Student: My starting design is an antibody Fv against a Rop-like protein from Verrucomicrobiota.

The target: MDRPAAIAQIREAAKNIALQFMKIHPALPGLNDAETMGDCIKALHEMTVQIEIIKKKVGKLERQDDSTIL

The starting design: VH: QVHLVQSGAEVKEPGSSVTVSCKASGGDDIGIKISWVRQAPGQGLEWMGGIWILLDVATSAQRFQGRVTFTADESTTTVYMDLSSLRSDDTAVYYCAREGERPGSRGGPVPASYFDSWGQGTLVTVSS VL: EIVMTQSPATLSLSSGERATLSCRASRSVYNMLAWYQQKPGQAPRLLIYDASNRATGFSARFAGSGSGTEFTLTISSLQSEDSAIYYCQQYVDKNQLTFGQGTKVEIK

The predicted pose of the binder on its target:
């Protein structure tokens, strides 16, 4: 697998993970416990930031490759 | 501070489609979620949906499902709202708005879906 | 869908009076309730978040209170620049955000 294909696979997998987070959000109010809901919202946010960091890192690498092509 | 600039006013015929753009600037690109809120003349605010720019993940309000699409261009930090099958009651000002962050008690700010930054608005007029 | 109901529709008061605006949710939204001020020809402006926290740039004359299903915005001494439409908004359902219909505040 070459680097462009690897970047594309990582982006697609990251998007699919984020879509699963969107399924958790609407269920949280049904816990009927404000503290647990708040803790879960914070955990979901932290995970979302990490997925965004992955996407940003591979995007930066892709831009570097495009800049160095002879 | 994130600054939001929208595309200009549009006049459309019934049955056509419109694309409104919203460029975000003045912040980092991590954690940026942009929502769209419309306001018909003399009416209240109606949330349409939104998108995370970097994740490219969108949600739509149920009443617009099948007619609205949100897309993002990460490289320009720009989001797009496409509304299809336009009707005269789609005449409104369309705002983009950024989700705010509340101070967290531990581990930093926590996002919340209130809107602390708004674009200038884009009037879309659907002729009757 | 969580329905947000504001009352009154219009509130006409004299300068210096106390304005009281009500917002009711069809189910509990906890403290996840914001208020916005909108003046003619302008975008809405965040006024209150998390039911009671005042946004930067607003006077202490503005106070939010309530939790669960019933919320109040109070303007303790109404000024001419407070003439606007005020909206409440819930964000407990992240996939279906809803606004109240608005309360117009007018200075006689």
């Amino acid at each position: 697998m070459d680097r462009p294909a690897a970047i594309a696979q990582i982006r697609e997998a990251a998007k699919n993970i984020a879509l699963q987070f969107m399924k958790i959000h609407p269920a949280l109010p049904g816990l009927n416990d404000a503290e647990t809901m708040g803790d879960c919202i914070k955990a979901l946010h932290e995970m979302t930031v990490q997925i965004e960091i992955i996407k940003k890192k591979v995007g930066k690498l892709e831009r570097q490759d495009d800049s160095t092509i002879l | 501070q994130v600054h939001l600039v929208q595309s200009g006013a549009e006049v459309k015929e019934p049955g056509s489609s419109v694309t409104v753009s919203c460029k975000a600037s003045g912040g980092d690109d991590i954690g940026i979620k942009i929502s769209w809120v419309r306001q018909a003349p003399g009416q209240g605010l109606e949330w349409m949906g939104g998108i995370w720019i970097l994740l490219d993940v969108a949600t739509s309000a149920q009443r617009f499902q099948g007619r609205v699409t949100f897309t993002a261009d990460e490289s320009t930090t720009t989001v797009y709202m496409d509304l299809s099958s336009l009707r005269s009651d789609d005449t409104a000002v369309y705002y983009c708005a950024r989700e705010g962050e509340r101070p967290g008690s531990r581990g930093g700010p926590v996002p919340a879906s209130y809107f602390d930054s708004w674009g200038q608005g884009t009037l879309v007029t659907v002729s009757s | 869908e969580i329905v947000m109901t504001q009352s009154p529709a219009t509130l006409s008061l004299s300068s210096g009076e106390r304005a009281t605006l009500s917002c009711r949710a069809s189910r509990s939204v906890y403290n996840m309730l914001a208020w916005y001020q909108q003046k003619p020809g302008q975008a809405p402006r965040l006024l209150i978040y998390d039911a009671s926290n005042r946004a930067t740039g607003f006077s202490a004359r503005f106070a939010g209170s309530g939790s669960g299903t019933e919320f109040t915005l109070t303007i303790s001494s109404l000024q001419s620049e407070d003439s606007a439409i005020y909206y409440c908004q819930q964000y407990v359902d992240k996939n279906q955000l809803t606004f109240g219909q608005g309360t117009k505040v007018e200075i006689k």

How does it sit?

Tutor: The structures here are modelled, so every binding effect is a prediction rather than a measurement. Binder residues take H: or L: for heavy or light chain, numbered sequentially along each; target residues have no prefix.

The Fv lies against a mostly helical surface. CDR-H1 meets E52 and K56, while CDR-H2 reaches from K15 and M22 across to E52 and K55. CDR-H3 touches K42 and H45, and the light chain rests on H25, P29, A34 and M37.

Student: H:D29 forms a salt bridge with K56. H:L54 lies against E52, H:L55 against A18, I51 and E52, and both make backbone hydrogen bonds to K55. Might you tell me if H:D29G/H:L54R/H:L55Y makes a weaker binder?

Tutor: Yes, a far weaker one is predicted, so the start remains the running best. No reliable pose emerges. Losing the salt bridge or crowding CDR-H2 could be responsible, but the swaps cannot be separated.

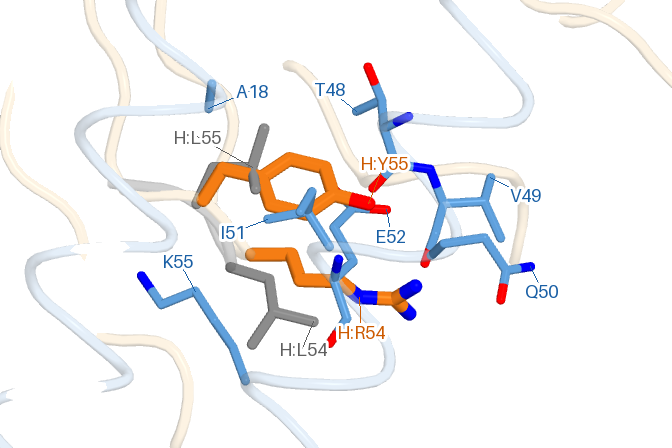
H:L55Y and H:L54R overlaid on the earlier pose near A18, I51, E52 and K55, with old side chains gray, new ones orange and target residues blue. In every panel, a dashed line is a polar contact in that particular model; the text counts only contacts that most of the models share.

Student: Tell me whether H:L55R alone, replacing that leucine against A18, I51 and E52, gains or loses affinity.

Tutor: It loses a great deal of predicted affinity, and the binder cannot be placed with confidence. Although E52 is nearby, arginine's long, charged side chain probably suits this largely nonpolar spot poorly.

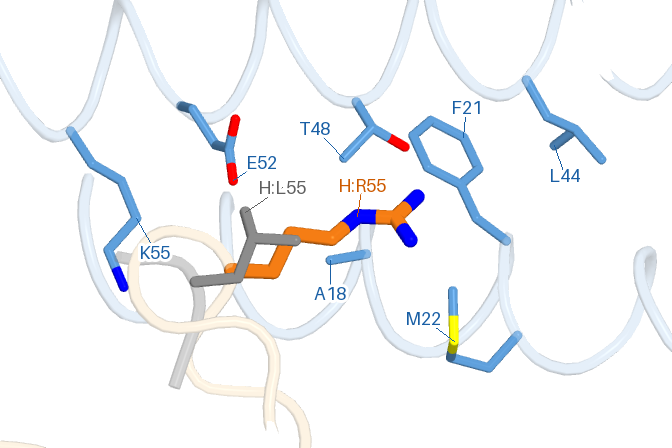
H:L55R on the earlier pose, among A18, M22, T48 and E52.

Student: Would H:L54V, shortening the neighbouring leucine that rests on E52, help or hurt the interaction?

Tutor: Help, by prediction, and it becomes the running best. Valine keeps the E52 contact and the backbone bond to K55, and adds packing against K56. Framework residue H:E74 gains a salt bridge to K56, and H:L55 a backbone bond to E52. The compact side chain may let this region settle closer.

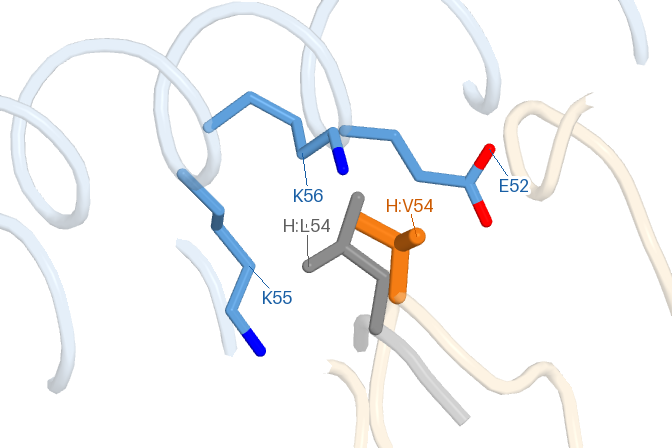
H:L54V beside E52, K55 and K56.

Student: H:I30 now touches V49, E52 and K56, while H:R106 in CDR-H3 pairs with D39 and makes a backbone bond to K42. Imagine a version differing only by H:I30W/H:R106E. How would its affinity compare?

Tutor: Far lower computed affinity than the running best, with no dependable pose. Tryptophan may be too bulky, and glutamate may repel D39; either could suffice.

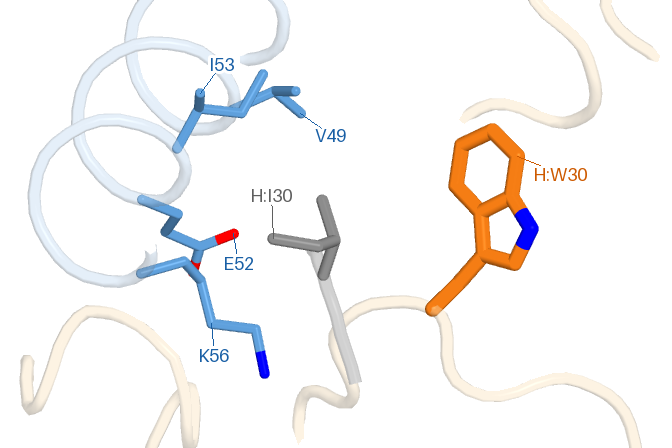
H:I30W superimposed on the earlier pose, near V49, E52, I53 and K56.

Student: H:W52 in CDR-H2 leans on M22, and L:D93 in CDR-L3 only grazes P26. Does H:W52L/L:D93N make this a weaker binder?

Tutor: No, a stronger one in the model, and both swaps carry forward. Leucine still meets M22, and asparagine settles against P26. H:T59 gains contact with M22, H:V57 with K15 and H:L55 with K55, though H:L55 gives up A18, T48 and its backbone bond to E52. Less bulk may let CDR-H2 reseat, but removing the light-chain charge could matter too.

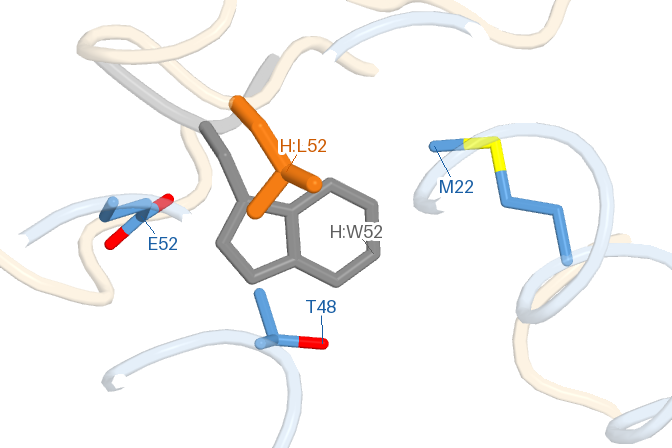
H:W52L with M22, T48 and E52.

Student: H:L55 now nestles among A14, I51, E52 and K55. Evaluate the effect of H:L55Q on affinity.

Tutor: Predicted affinity decreases sharply, and no convincing pose remains. Glutamine is near leucine in size but polar. Taken with the arginine variant, this suggests that the site needs a hydrophobic side chain.

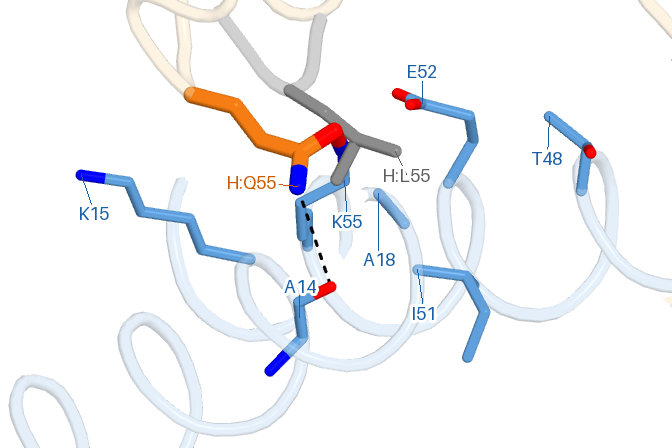
H:L55Q among A14, I51, E52 and K55.

Student: H:L52 contacts M22, and H:P111 in CDR-H3 lies against H45. I wonder whether H:L52I/H:P111Y weakens the binder.

Tutor: Yes, it is expected to be weaker. Tyrosine reaches I41 as well as H45, but isoleucine leaves M22 and only brushes T48 and E52, and L:N93 loses P26. Contacts appear elsewhere, including H:I30 with I53, yet apparently do not compensate. Either swap could be the costly one.

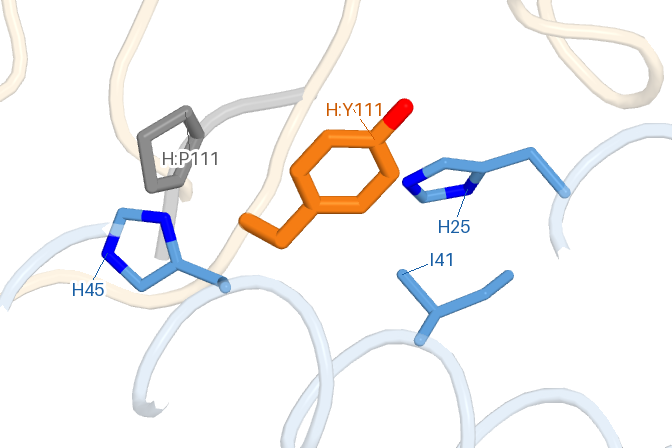
H:P111Y near H25, I41 and H45.

Student: L:Y30 in CDR-L1 covers A34 and M37 and hydrogen-bonds to the backbone of P29. Tell me whether L:Y30A gains or loses affinity.

Tutor: It loses affinity in the prediction. Alanine scarcely reaches A34, and some heavy-chain contacts shift. The likely cost is the missing ring and hydroxyl, which supply both packing and a hydrogen bond.

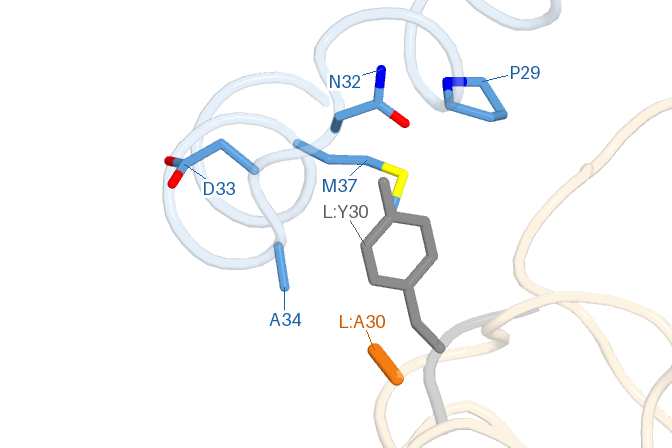
L:Y30A beside P29, A34 and M37.

Student: H:I30 still sits against V49, E52 and K56, while H:R106 now just skims K42. Would H:I30T/H:R106I help or hurt?

Tutor: Hurt, and badly, the prediction says. The pose is too uncertain to read contacts from. Threonine may weaken the nonpolar packing on V49, but this variant, like the tryptophan one, also removes H:R106, so the cause stays open.

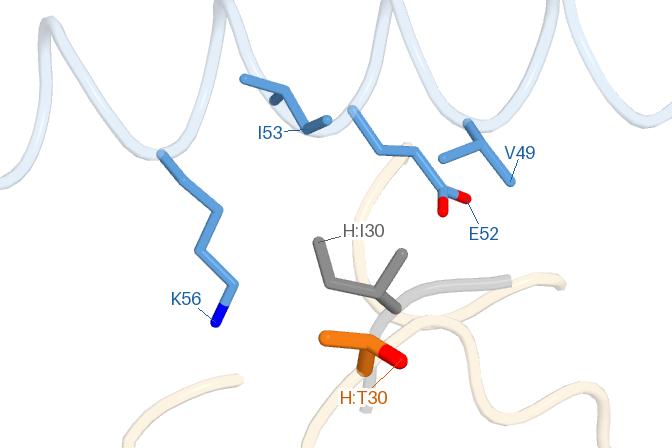
H:I30T laid over the earlier pose, with V49, E52, I53 and K56.

Student: H:D29 pairs with K56, H:P109 hardly touches H45, and H:P111 rests on it. Imagine changing only H:D29W/H:P109K/H:P111T. How would affinity compare?

Tutor: Higher predicted affinity, making this the running best. Tryptophan merely grazes E52, lysine does the same to H45, and threonine keeps the H45 packing, so their own contacts explain little. Elsewhere, H:R106 gains packing and a salt bridge with E35, and H:L52 meets T48. Removing the prolines may let CDR-H3 rearrange, though no single swap can take the credit.

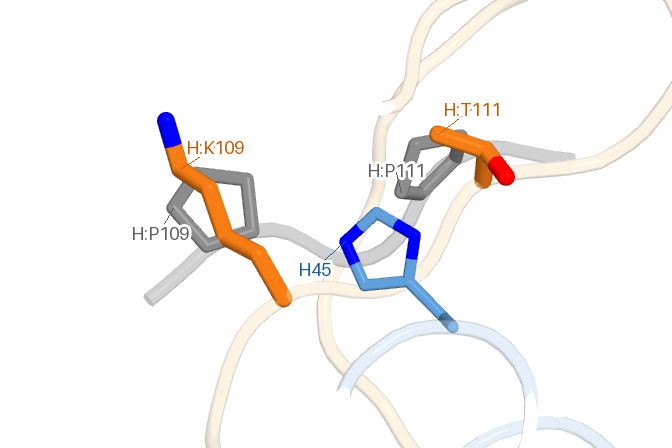
H:P111T and H:P109K around H45.

Student: H:G31 makes a backbone hydrogen bond to E52, and H:L52 now lies on T48. Does H:G31Q/H:L52N make a weaker binder?

Tutor: Yes, much weaker as modelled. Glutamine touches V49 but loses the backbone bond, while asparagine trades T48 packing for a hydrogen bond to E52. Despite some gains elsewhere, H:I30 comes off V49 and H:L55 off A14. The new polar contacts probably cannot repay the disturbed fit.

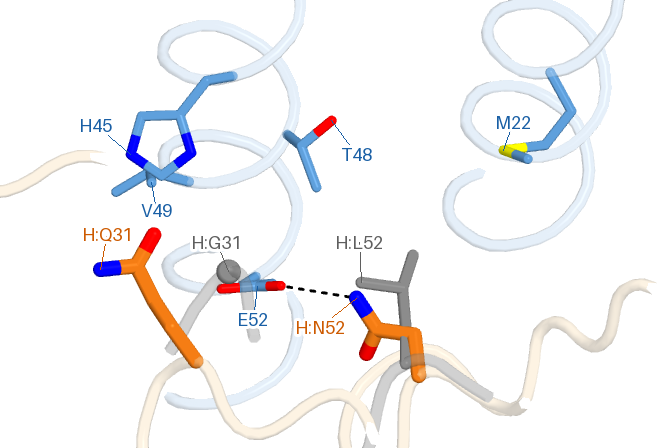
H:G31Q and H:L52N near T48, V49 and E52.

Student: H:V57 in CDR-H2 fits against K15, A18, L19 and M22. Evaluate the effect of H:V57L.

Tutor: Computed affinity decreases. Leucine keeps the others but loses M22, and neighbouring H:D56 exchanges its K15 salt bridge for a backbone bond. Both side chains are hydrophobic, so shape is the likely issue.

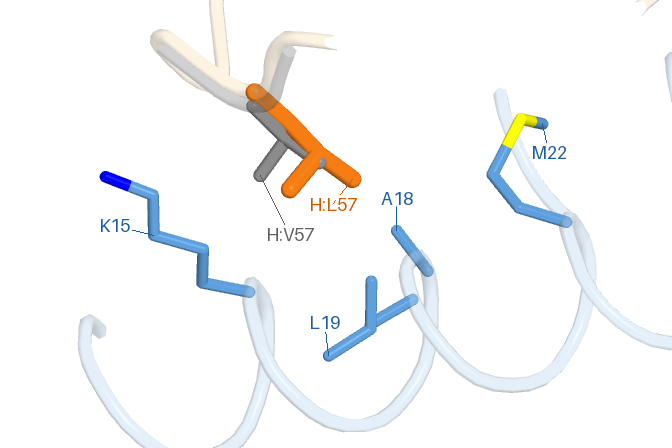
H:V57L against K15, A18, L19 and M22.

Student: H:V54 touches E52 and K56, with its backbone bond to K55, and H:K109 only brushes H45. Could you tell me if H:V54R/H:K109Q weakens the binder?

Tutor: Yes, weaker binding is predicted. Arginine forms a salt bridge with E52, and glutamine stays marginal at H45. However, K56 loses its packing with H:54 and H:I30 and its salt bridge with H:E74. The new charge pair seems to be worth less than what it displaces.

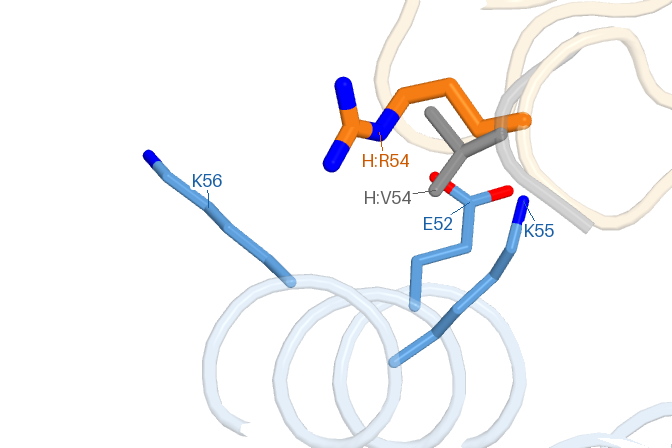
H:V54R with E52, K55 and K56.

Student: H:V54L/H:T59R restores leucine in place of that valine on E52 and K56, and replaces a threonine resting on M22. Does it gain or lose affinity?

Tutor: It loses heavily in the model. Arginine still meets M22, and leucine keeps E52 and the K55 bond, but the K56 packing and the H:E74 bridge to K56 vanish. That agrees with the earlier preference for valine, although H:T59R may add to the loss.

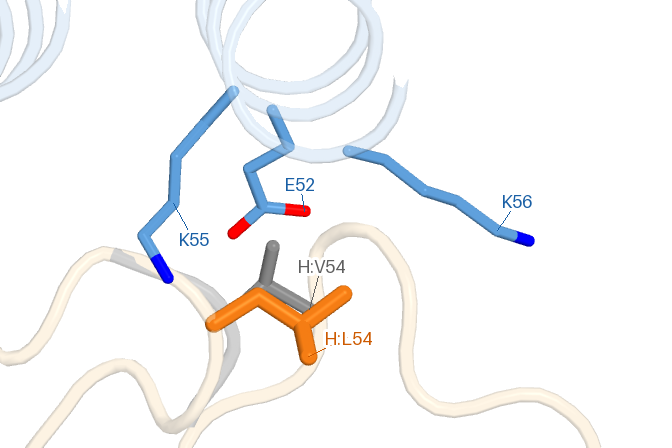
H:V54L next to E52, K55 and K56.

Student: H:L52 contacts T48, and H:D56 has a salt bridge with K15. Would H:L52R/H:D56S help or hurt?

Tutor: Hurt, by a large predicted margin. Arginine retains T48 and pairs with E52, but serine makes no lasting contact, and H:G107 loses its backbone bond to K42. The cost may come from abandoning K15, from confining a charge at H:52, or both.

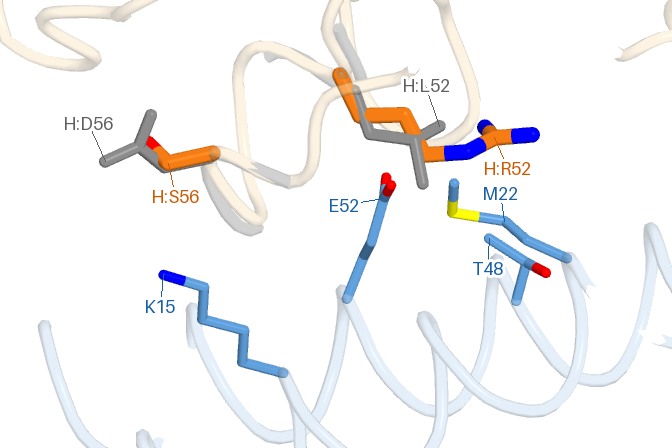
H:L52R and H:D56S with K15, M22, T48 and E52.

Student: Imagine the running best with only H:V54Y, again replacing the valine against E52 and K56. How would affinity compare?

Tutor: It is expected to be far lower. Tyrosine keeps E52 and the K55 bond, but loses the K56 packing and the H:E74 bridge to K56, just as leucine and arginine do. H:D56 also loses its K15 bridge, and H:V57 leaves M22. Bulk here probably displaces the loop.

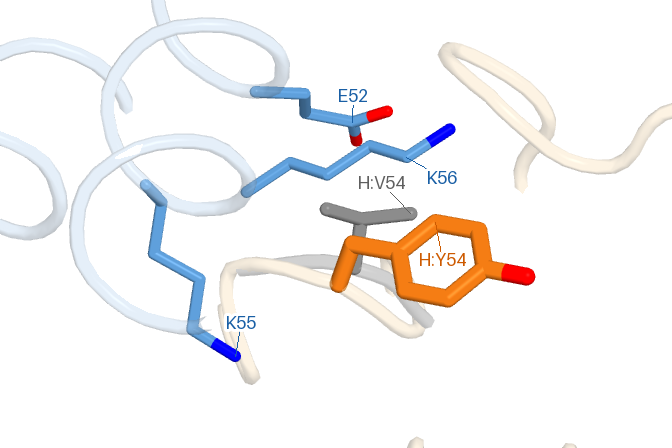
H:V54Y alongside E52, K55 and K56.

Student: H:G107 in CDR-H3 makes a backbone bond to K42. L:Y30 lies over P29, A34 and M37, bonding to the backbone of P29. Does H:G107Q/L:Y30L make a weaker binder?

Tutor: Yes, far weaker by prediction. Glutamine finds no stable partner, leucine keeps A34 and M37 but loses P29, and H:R106 loses its hold on E35 and its packing on D39. Glycine may permit a loop shape that positions H:R106, though the missing tyrosine probably costs something too.

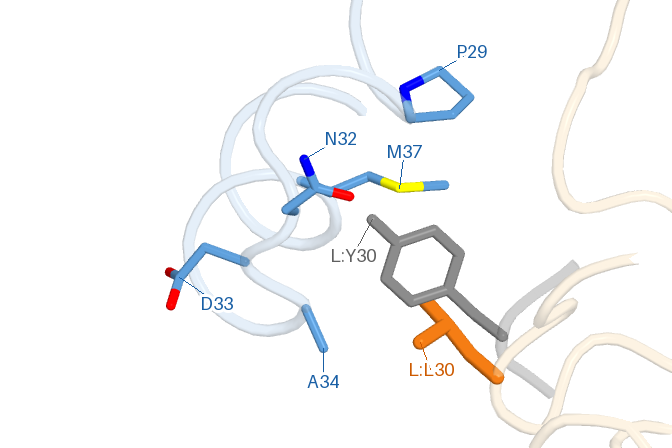
L:Y30L near P29, A34 and M37.

Student: Which design is best overall?

Tutor: The one carrying H:D29W/H:W52L/H:L54V/H:P109K/H:P111T/L:D93N. It is predicted to bind far better than the start, with moderate confidence in its modelled interface.

Its sequence: VH: QVHLVQSGAEVKEPGSSVTVSCKASGGDWIGIKISWVRQAPGQGLEWMGGILIVLDVATSAQRFQGRVTFTADESTTTVYMDLSSLRSDDTAVYYCAREGERPGSRGGKVTASYFDSWGQGTLVTVSS VL: EIVMTQSPATLSLSSGERATLSCRASRSVYNMLAWYQQKPGQAPRLLIYDASNRATGFSARFAGSGSGTEFTLTISSLQSEDSAIYYCQQYVNKNQLTFGQGTKVEIK

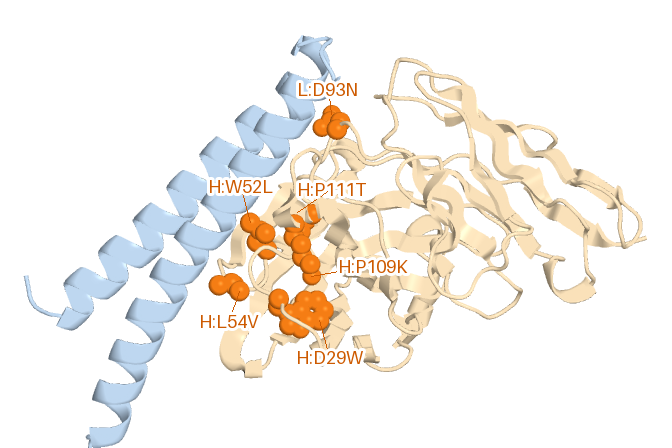
The final complex, with the target pale blue, the binder pale orange and side chains that differ from the start as orange spheres.

Student: So what does this target want from a binder?

Tutor: The predictions favor compact hydrophobic side chains in CDR-H2: leucine at H:55 against A14 and I51, valine at H:57 against A18, L19 and M22, and valine at H:54, which seems to leave room for H:E74 to pair with K56. They also favor tyrosine at L:30, for packing and a hydrogen bond around P29. Single swaps support each of these.

With less certainty, because the swaps come in groups, they favor isoleucine at H:30, leucine at H:52, glycines at H:31 and H:107 for backbone bonds, aspartate at H:56 facing K15, and arginine at H:106 facing E35 and D39.

They argue against polar or charged side chains at H:55, extra bulk at H:54 or H:57, and trimming away the ring at L:30. A new salt bridge to E52 does not appear worth having when it comes with the loss of contacts to K56 or K15.